# Design review: a nanobody against an archaeal S4 domain protein

The starting design was a 126-residue nanobody (VHH), modelled with all three CDRs and part of its framework against a helix and nearby loops of an RNA-binding S4 domain-containing protein from Candidatus Woesearchaeota.

Target: MTQDTSTEYIELNAFLRINGAAGTGGKVKILIKSGCVKVNGETETRNKKKLHAGDIVEYLGKEHAVKEEFIR

Starting nanobody: EVQLQASGGGLVQAGGSLRLSCAASGRTSSIIVVAWFRQAPGKEREFVTAIQWSNGKPSYTDSVKGRFTISRDNAKNTVYLEMNSLKPEDTAVYYCATLNIGPGDRGGRIVLDYYWGQGTQVTVSS

Structure prediction before any mutation:
Amino acid sequence: MTQDTSTEYIELNAFLRINGAAGTGGKVKILIKSGCVKVNGETETRNKKKLHAGDIVEYLGKEHAVKEEFIR
Amino acid sequence: EVQLQASGGGLVQAGGSLRLSCAASGRTSSIIVVAWFRQAPGKEREFVTAIQWSNGKPSYTDSVKGRFTISRDNAKNTVYLEMNSLKPEDTAVYYCATLNIGPGDRGGRIVLDYYWGQGTQVTVSS
Repeated sequence: MTQDTSTEYIELNAFLRINGAAGTGGKVKILIKSGCVKVNGETETRNKKKLHAGDIVEYLGKEHAVKEEFIR
Repeated sequence: EVQLQASGGGLVQAGGSLRLSCAASGRTSSIIVVAWFRQAPGKEREFVTAIQWSNGKPSYTDSVKGRFTISRDNAKNTVYLEMNSLKPEDTAVYYCATLNIGPGDRGGRIVLDYYWGQGTQVTVSS
């Protein structure tokens, strides 16, 4: 597959809601904006950060890979 | 349960300073973040700043960077928001909120609770 994958993504806020750590959108926003979340080893505070397959999200001592089934 | 008391609001001229306090009581050992939000008339409530409870690391929205400082009193369950170089655009009701690790964690899953205090009015006149 040589297709452009840059258009296939899940937003960080949606990803965290699906993975169940934070629950509601309000809790997710506080978690992200407070600097508790890293993406690929770097602190991320953008609620709508685009995540692609293979990205690694870390929060509250746990690591989560973004899988293709979470996208679209 | 956590109870939050926000205080320190008032009327100040543009360019002036205010210090807000957020005092937490109850089950404060489970707090992971304290955050400040504000709501101006006719606008949605917006994030202003937060501090991670364990390490004191702050985060700020762009419009307040360099003017506002959030800090935690190590001896108290109190967070301060020092607001300098205030602008009329900073006029709002300011709310503090906590994010906590809640009871009933099952199977190693982290359960988060959200607590919200009453607001304190900040009015900046030109």

Numbering runs sequentially along each chain and follows no antibody scheme. All structures and outcomes here are computed predictions, and none was confirmed by experiment.

In CDR3, L99 lay against target K27, I30 and L31, and Y114 against K27 and I30. Binder L112 met target A21 and hydrogen-bonded through its backbone to K27, while binder I110 touched target L60 and K62, and the G108 backbone bonded to that lysine.

In CDR2, Q52 and S59 hydrogen-bonded to the target backbone from K33 to G35, and A50 rested on target S34. In CDR1, I32 met target L60, and V33 met target I30 and S34. Framework residues F37 and F47 covered target I30 and K33, respectively.

## 1. Positions 50, 52, 99 and 113

The variant A50->P, Q52->S, L99->R and D113->N greatly underperformed the starting design in silico. It could not be placed reliably on the target, so its contacts are unknown. Arginine may have brought positive charge too near target K27, and serine may have been too short for glutamine's hydrogen bonds, but neither change was tested alone.

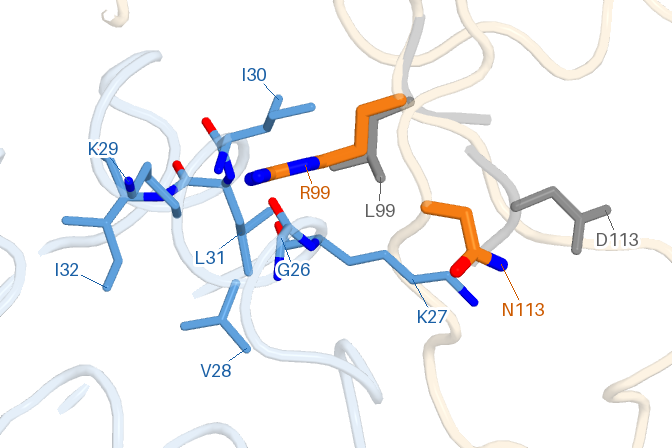
L99->R and D113->N laid onto the earlier pose near target K27, I30 and L31, with old side chains gray, new ones orange and target residues blue. Only one of the repeated predictions is pictured each time, with dashes for its possible hydrogen bonds; the text counts only contacts that most of the models share.

## 2. Positions 99 and 112

Pairing L99->Y with L112->M was expected to hurt badly. The two leucines had covered target A21, K27, I30 and L31, and no dependable complex emerged without them. Tyrosine's rigid ring may have fitted poorly against the helix, although methionine could share the blame.

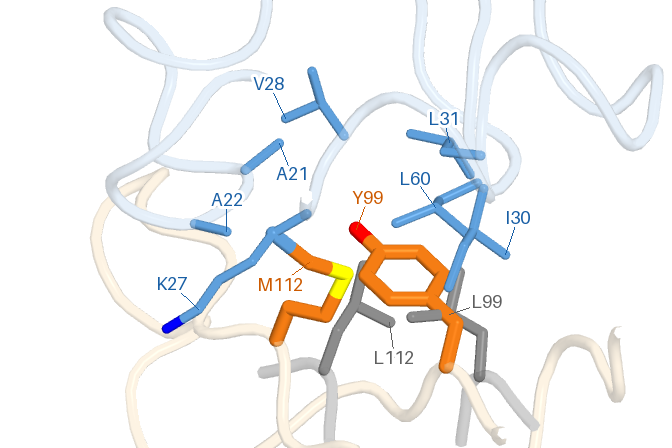
L99->Y and L112->M with target A21, K27, I30 and L31.

## 3. Positions 59, 99, 112 and 114: aromatics

With S59->Y, L99->W, L112->Y and Y114->W, the design underperformed by a wide margin in silico. Its position on the target was unresolved. Every change enlarged a contacting side chain, so crowding is plausible, both around target K27 and where binder S59 had bonded to the backbone of target K33.

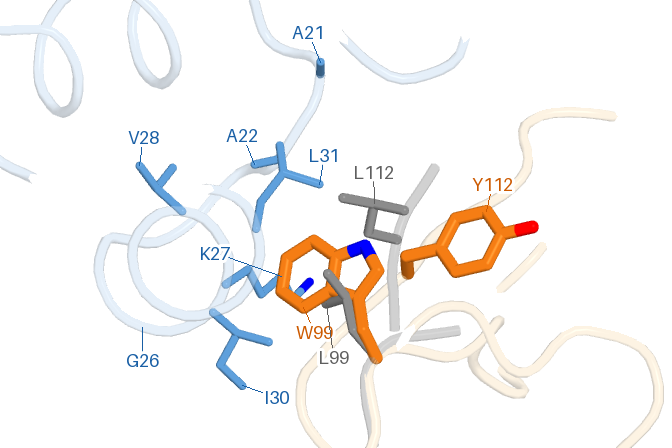
L112->Y and L99->W laid onto the earlier pose near target A21, K27, I30 and L31.

## 4. Positions 59, 99, 112 and 114: mixed sizes

The set S59->N, L99->F, L112->G and Y114->I was expected to hurt, though by less than the earlier variants. Again no trustworthy placement resulted. Glycine removed the side chain that had met target A21 and may have loosened CDR3, but its effect cannot be separated from the others.

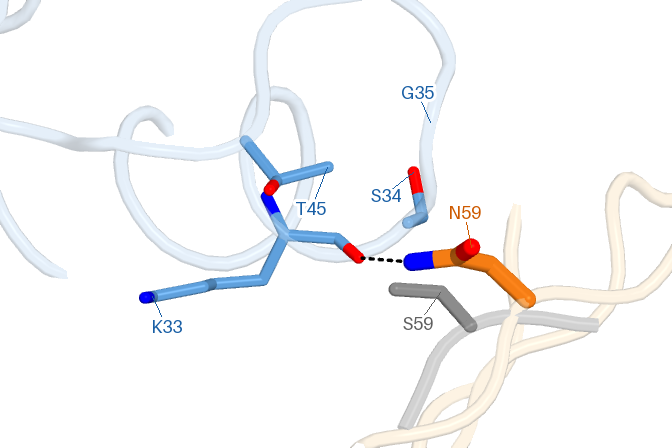
S59->N with target K33, S34, G35 and T45.

## 5. Position 52

On its own, Q52->Y underperformed severely in silico, leaving the starting design as the running best. Glutamine had lain against target C36 and hydrogen-bonded to the backbone of S34 and G35. The tyrosine variant had no reliable pose, suggesting that the end of this helix suits a slim, flexible amide better than a bulky ring.

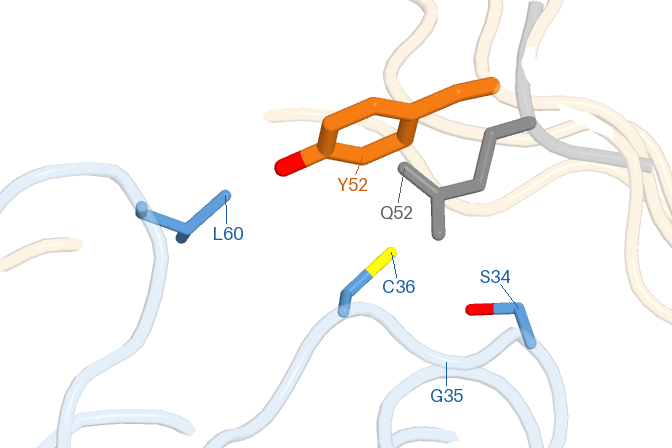
Q52->Y with target S34, G35, C36 and L60.

## 6. Positions 112 and 114

Together, L112->R and Y114->D outperformed the starting design in silico, and both were carried into the running best. Aspartate gave up tyrosine's contact with target I30 but stayed against K27, forming a salt bridge with it. Arginine only grazed that lysine, losing leucine's backbone bond and its contact with target A21.

Nearby, binder I110 eased off target L60, while binder V111 gained a backbone-to-backbone hydrogen bond with target A21 and settled against A22 and K27. The benefit may have come from charge pairing, this new seating of the loop, or both.

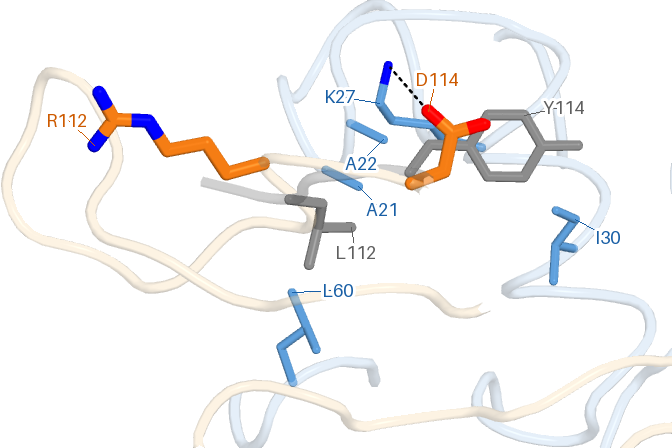
L112->R and Y114->D with target A21, A22, K27 and I30.

## 7. Position 110

The single change I110->W was expected to hurt greatly relative to the new running best. Isoleucine had only brushed target G20, A21 and L60, yet tryptophan left the complex poorly defined. Such light contacts do not explain the loss, though a large ring might have disturbed the neighbouring binder V111.

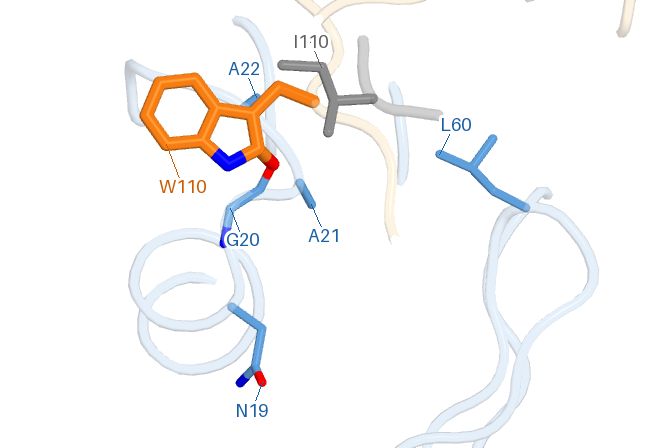
I110->W with target G20, A21 and L60.

## 8. Positions 33 and 114

Combining V33->K and D114->Q made the design underperform heavily in silico. Valine had rested on target S34, and aspartate had paired with target K27. No dependable pose was found, but the changes put a long, charged side chain into a close contact and removed the charge needed for the salt bridge. Either could have mattered.

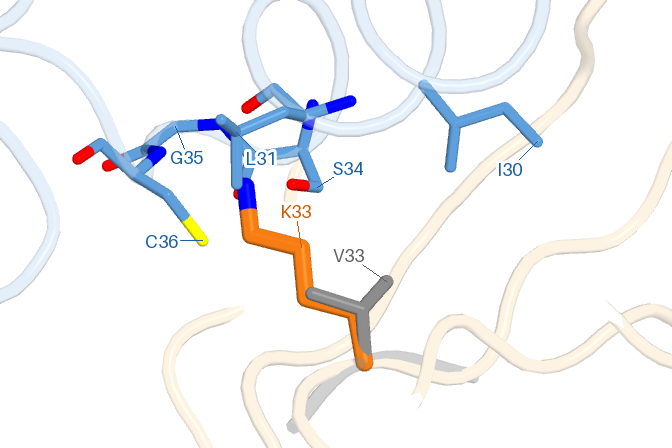
Binder V33->K laid onto the earlier pose near target I30, S34 and C36.

## 9. Positions 32, 99, 109 and 111

The changes I32->M, L99->M, R109->L and V111->W were expected to hurt substantially. Binder I32 and R109 had been marginal contacts, whereas L99 and V111 both pressed on target K27 and L31. The variant could not be positioned with confidence, perhaps because tryptophan overfilled the space where valine had sat.

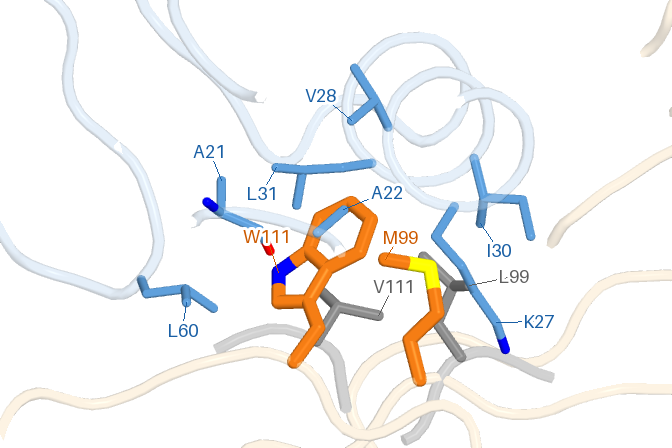
V111->W and L99->M with target A21, A22, K27 and L31.

## 10. Positions 59, 110, 111 and 113

A variant carrying S59->F, I110->P, V111->W and D113->R strongly underperformed in silico. Its placement was uncertain. Phenylalanine lacks the hydroxyl with which serine had bonded to target K33, and proline beside tryptophan could have distorted the stretch of CDR3 paired with target A21.

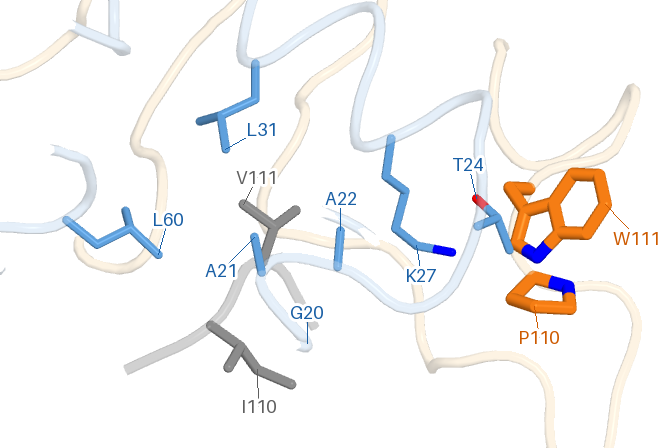
V111->W and I110->P laid onto the earlier pose near target A21, A22, K27 and L31.

## 11. Positions 32, 99, 101 and 114

Introducing I32->A, L99->F, I101->Q and D114->L was expected to hurt a great deal. Both isoleucines had lightly touched target L60. The other changes put a ring at the central helix contact and removed the charge facing target K27. Without a credible pose, the cause remained open.

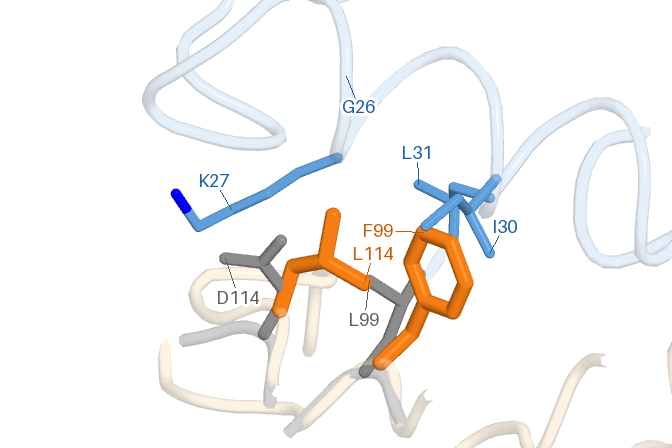
L99->F and D114->L laid onto the earlier pose near target K27, I30 and L31.

## 12. Positions 33, 52, 99 and 101

The combination V33->T, Q52->I, L99->V and I101->V underperformed sharply in silico. No reliable complex was obtained. Isoleucine cannot reproduce glutamine's side-chain hydrogen bond to target G35, and valine may have been too short to span target K27, I30 and L31 as leucine had.

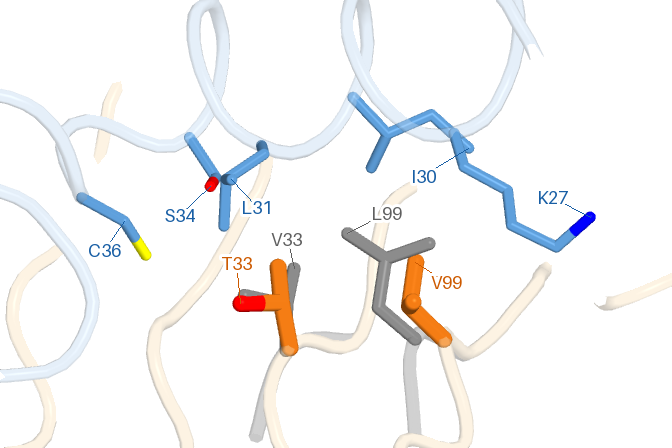
L99->V and V33->T laid onto the earlier pose near target K27, I30, L31 and S34.

## 13. Position 33

By itself, V33->A was expected to hurt severely. Valine had sat against target S34, whereas alanine only skimmed S34 and C36. Binder K57 also lost a hydrogen bond to target T43, and binder S59 no longer rested on S34. Valine's two extra methyl groups therefore seemed to help seat the adjacent CDR2 as well as fill their own space.

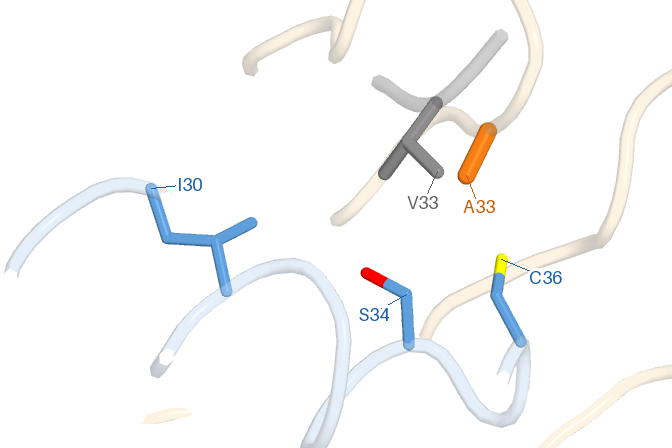
V33->A with target I30, S34 and C36.

## 14. Positions 50, 52, 110 and 111

With A50->T, Q52->Y, I110->V and V111->L, the design greatly underperformed the running best in silico. It had no well-defined pose. Tyrosine at 52 had already been damaging alone, making it a likely contributor, although larger side chains against target S34 and A22 could have added to the loss.

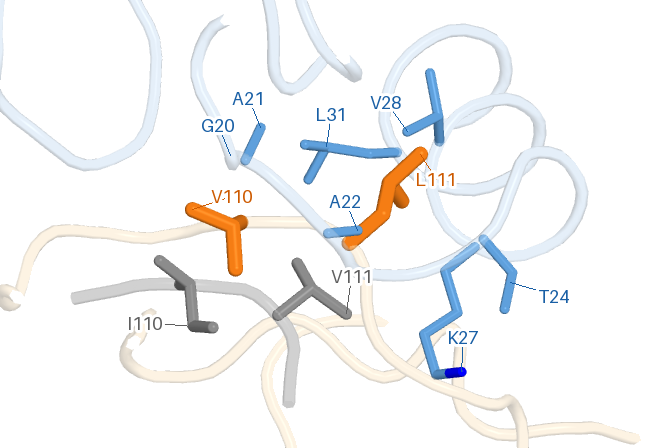
V111->L and I110->V laid onto the earlier pose near target A21, A22, K27 and L31.

## 15. Position 32

The change I32->L outperformed the running best in silico and was carried forward. Isoleucine had made only glancing contact with target L31 and L60, while leucine settled against C36 and L60. Binder W116 also gained contact with target I30. The two side chains are isomers, so moving the branch farther from the backbone probably gave a better fit to this nonpolar patch.

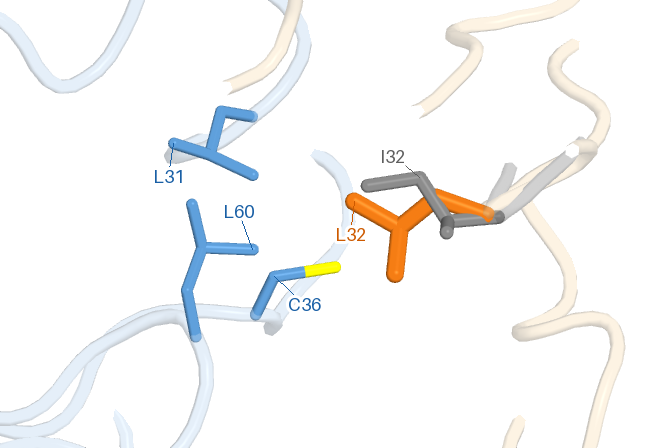
Binder I32->L with target L31, C36 and L60.

## 16. Positions 52, 107, 109 and 114

Taken together, Q52->N, G107->A, R109->N and D114->L were expected to hurt badly. Binder G107 and R109 had made little or no contact, but Q52 had bonded to target G35 and D114 to target K27. The shorter amide may have failed to reach G35, though an uncertain pose left that unverified.

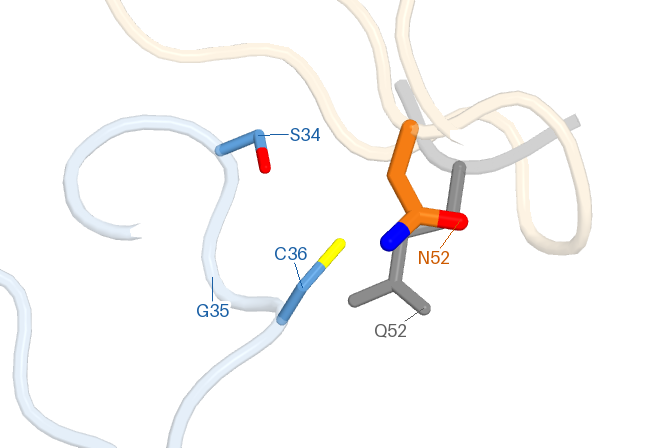
Q52->N with target S34, G35 and C36.

## 17. Positions 105, 109, 112 and 114

The set D105->Y, R109->Y, R112->K and D114->L was expected to help, and this variant became the running best. Leucine gave up the salt bridge but lay against both target K27 and I30, and binder K112 restored a backbone hydrogen bond to K27. Binder Y105 made no lasting contact and Y109 only grazed target L60, like the residues they replaced. Binder I101 and W116 lost their contacts with target L60 and I30, respectively.

Lysine has a long hydrocarbon stem, which may explain why target K27 accepted a nonpolar partner as well as an acidic one. No single change can take the credit.

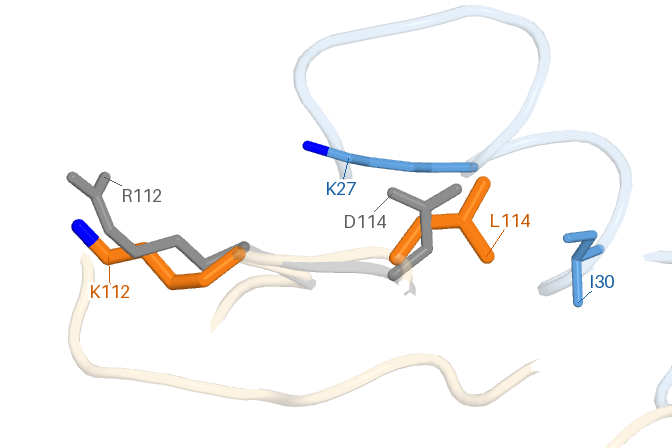
D114->L and R112->K with target K27 and I30.

## 18. Positions 32 and 52

The pair L32->V and Q52->N underperformed by a large margin in silico. Valine lost target L60 and scarcely reached C36, while asparagine stayed against C36 but lost the hydrogen bond to target G35. Each change kept the chemistry and removed one carbon, suggesting that reach mattered at one or both positions.

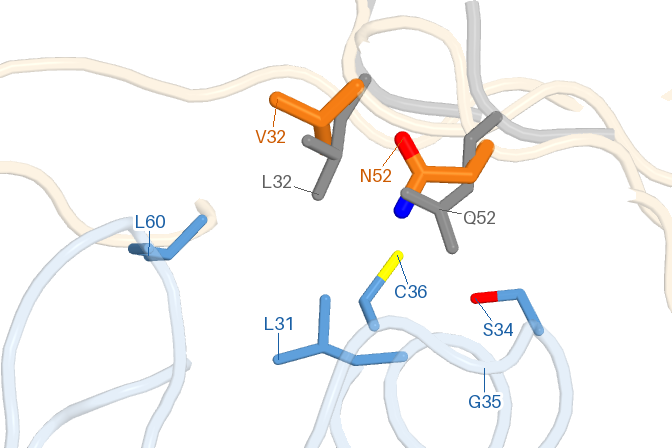
Q52->N and L32->V with target G35, C36 and L60.

## 19. Position 113

Alone, D113->P was expected to hurt greatly. Both residues only brushed target K27, but the surrounding contacts changed. Binder K112 lost its backbone bond to K27, binder V111 came away from the same lysine, and binder L32 left target L60. A regained bond from binder Q52 to the target S34 backbone did not compensate. Proline's constrained backbone probably reshaped CDR3.

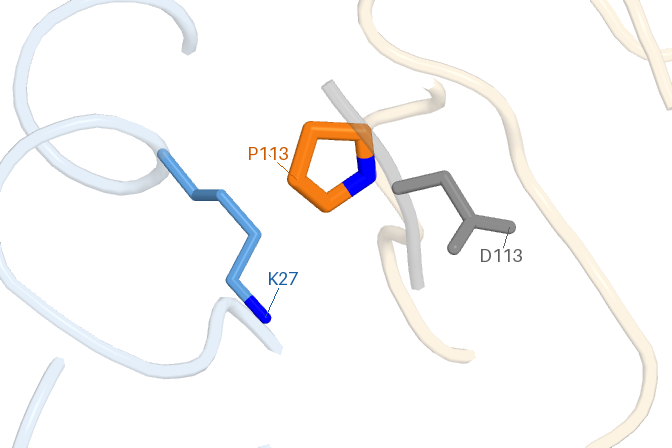
D113->P with target K27.

## The resulting design

The overall best was variant 17, which far outperformed the start in silico and had a confidently predicted interface. Its net changes were I32->L, D105->Y, R109->Y, L112->K and Y114->L.

Final nanobody: EVQLQASGGGLVQAGGSLRLSCAASGRTSSILVVAWFRQAPGKEREFVTAIQWSNGKPSYTDSVKGRFTISRDNAKNTVYLEMNSLKPEDTAVYYCATLNIGPGYRGGYIVKDLYWGQGTQVTVSS

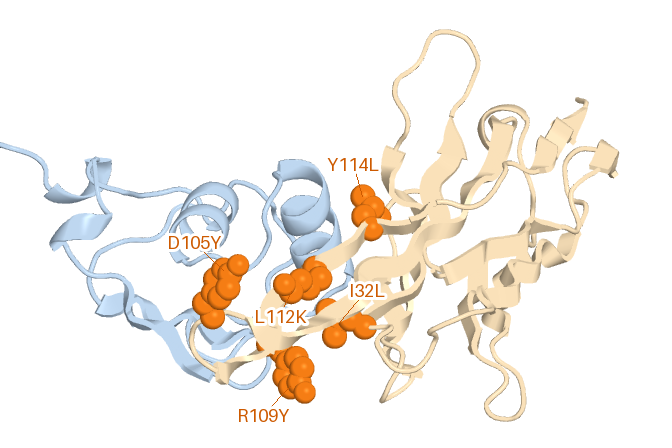
The whole final complex, with the target pale blue, the binder pale orange and side chains that differ from the start as orange spheres.

## What this target wants from a binder

The predictions favor medium-sized aliphatic side chains over the target helix and its flanks: binder L99 on target K27, I30 and L31, V33 on target S34, and L32 on target C36 and L60. Single changes support the choices at 32 and 33. Every replacement of L99 or V111 underperformed, but always alongside other changes. Binder F37, F47 and A50 complete the cover of the helix.

They also favor hydrogen bonds to the target backbone, from binder Q52 to G35, S59 to K33, and the V111 main chain to A21, supported by a bond from binder K57 to target T43. Beside target K27 there is more latitude: binder R112 with D114 improved on the start, and K112 with L114 appeared in the best design, although L114 also occurred in losing combinations.

The predictions argue against aromatic bulk at binder 52 or 110, trimming 33 to alanine, and proline at 113. With less certainty, they also discourage shortening 52 or enlarging 59, 99 and 111. Even lightly contacting CDR3 positions need care, probably because they shape the loop that holds the main contacts in place.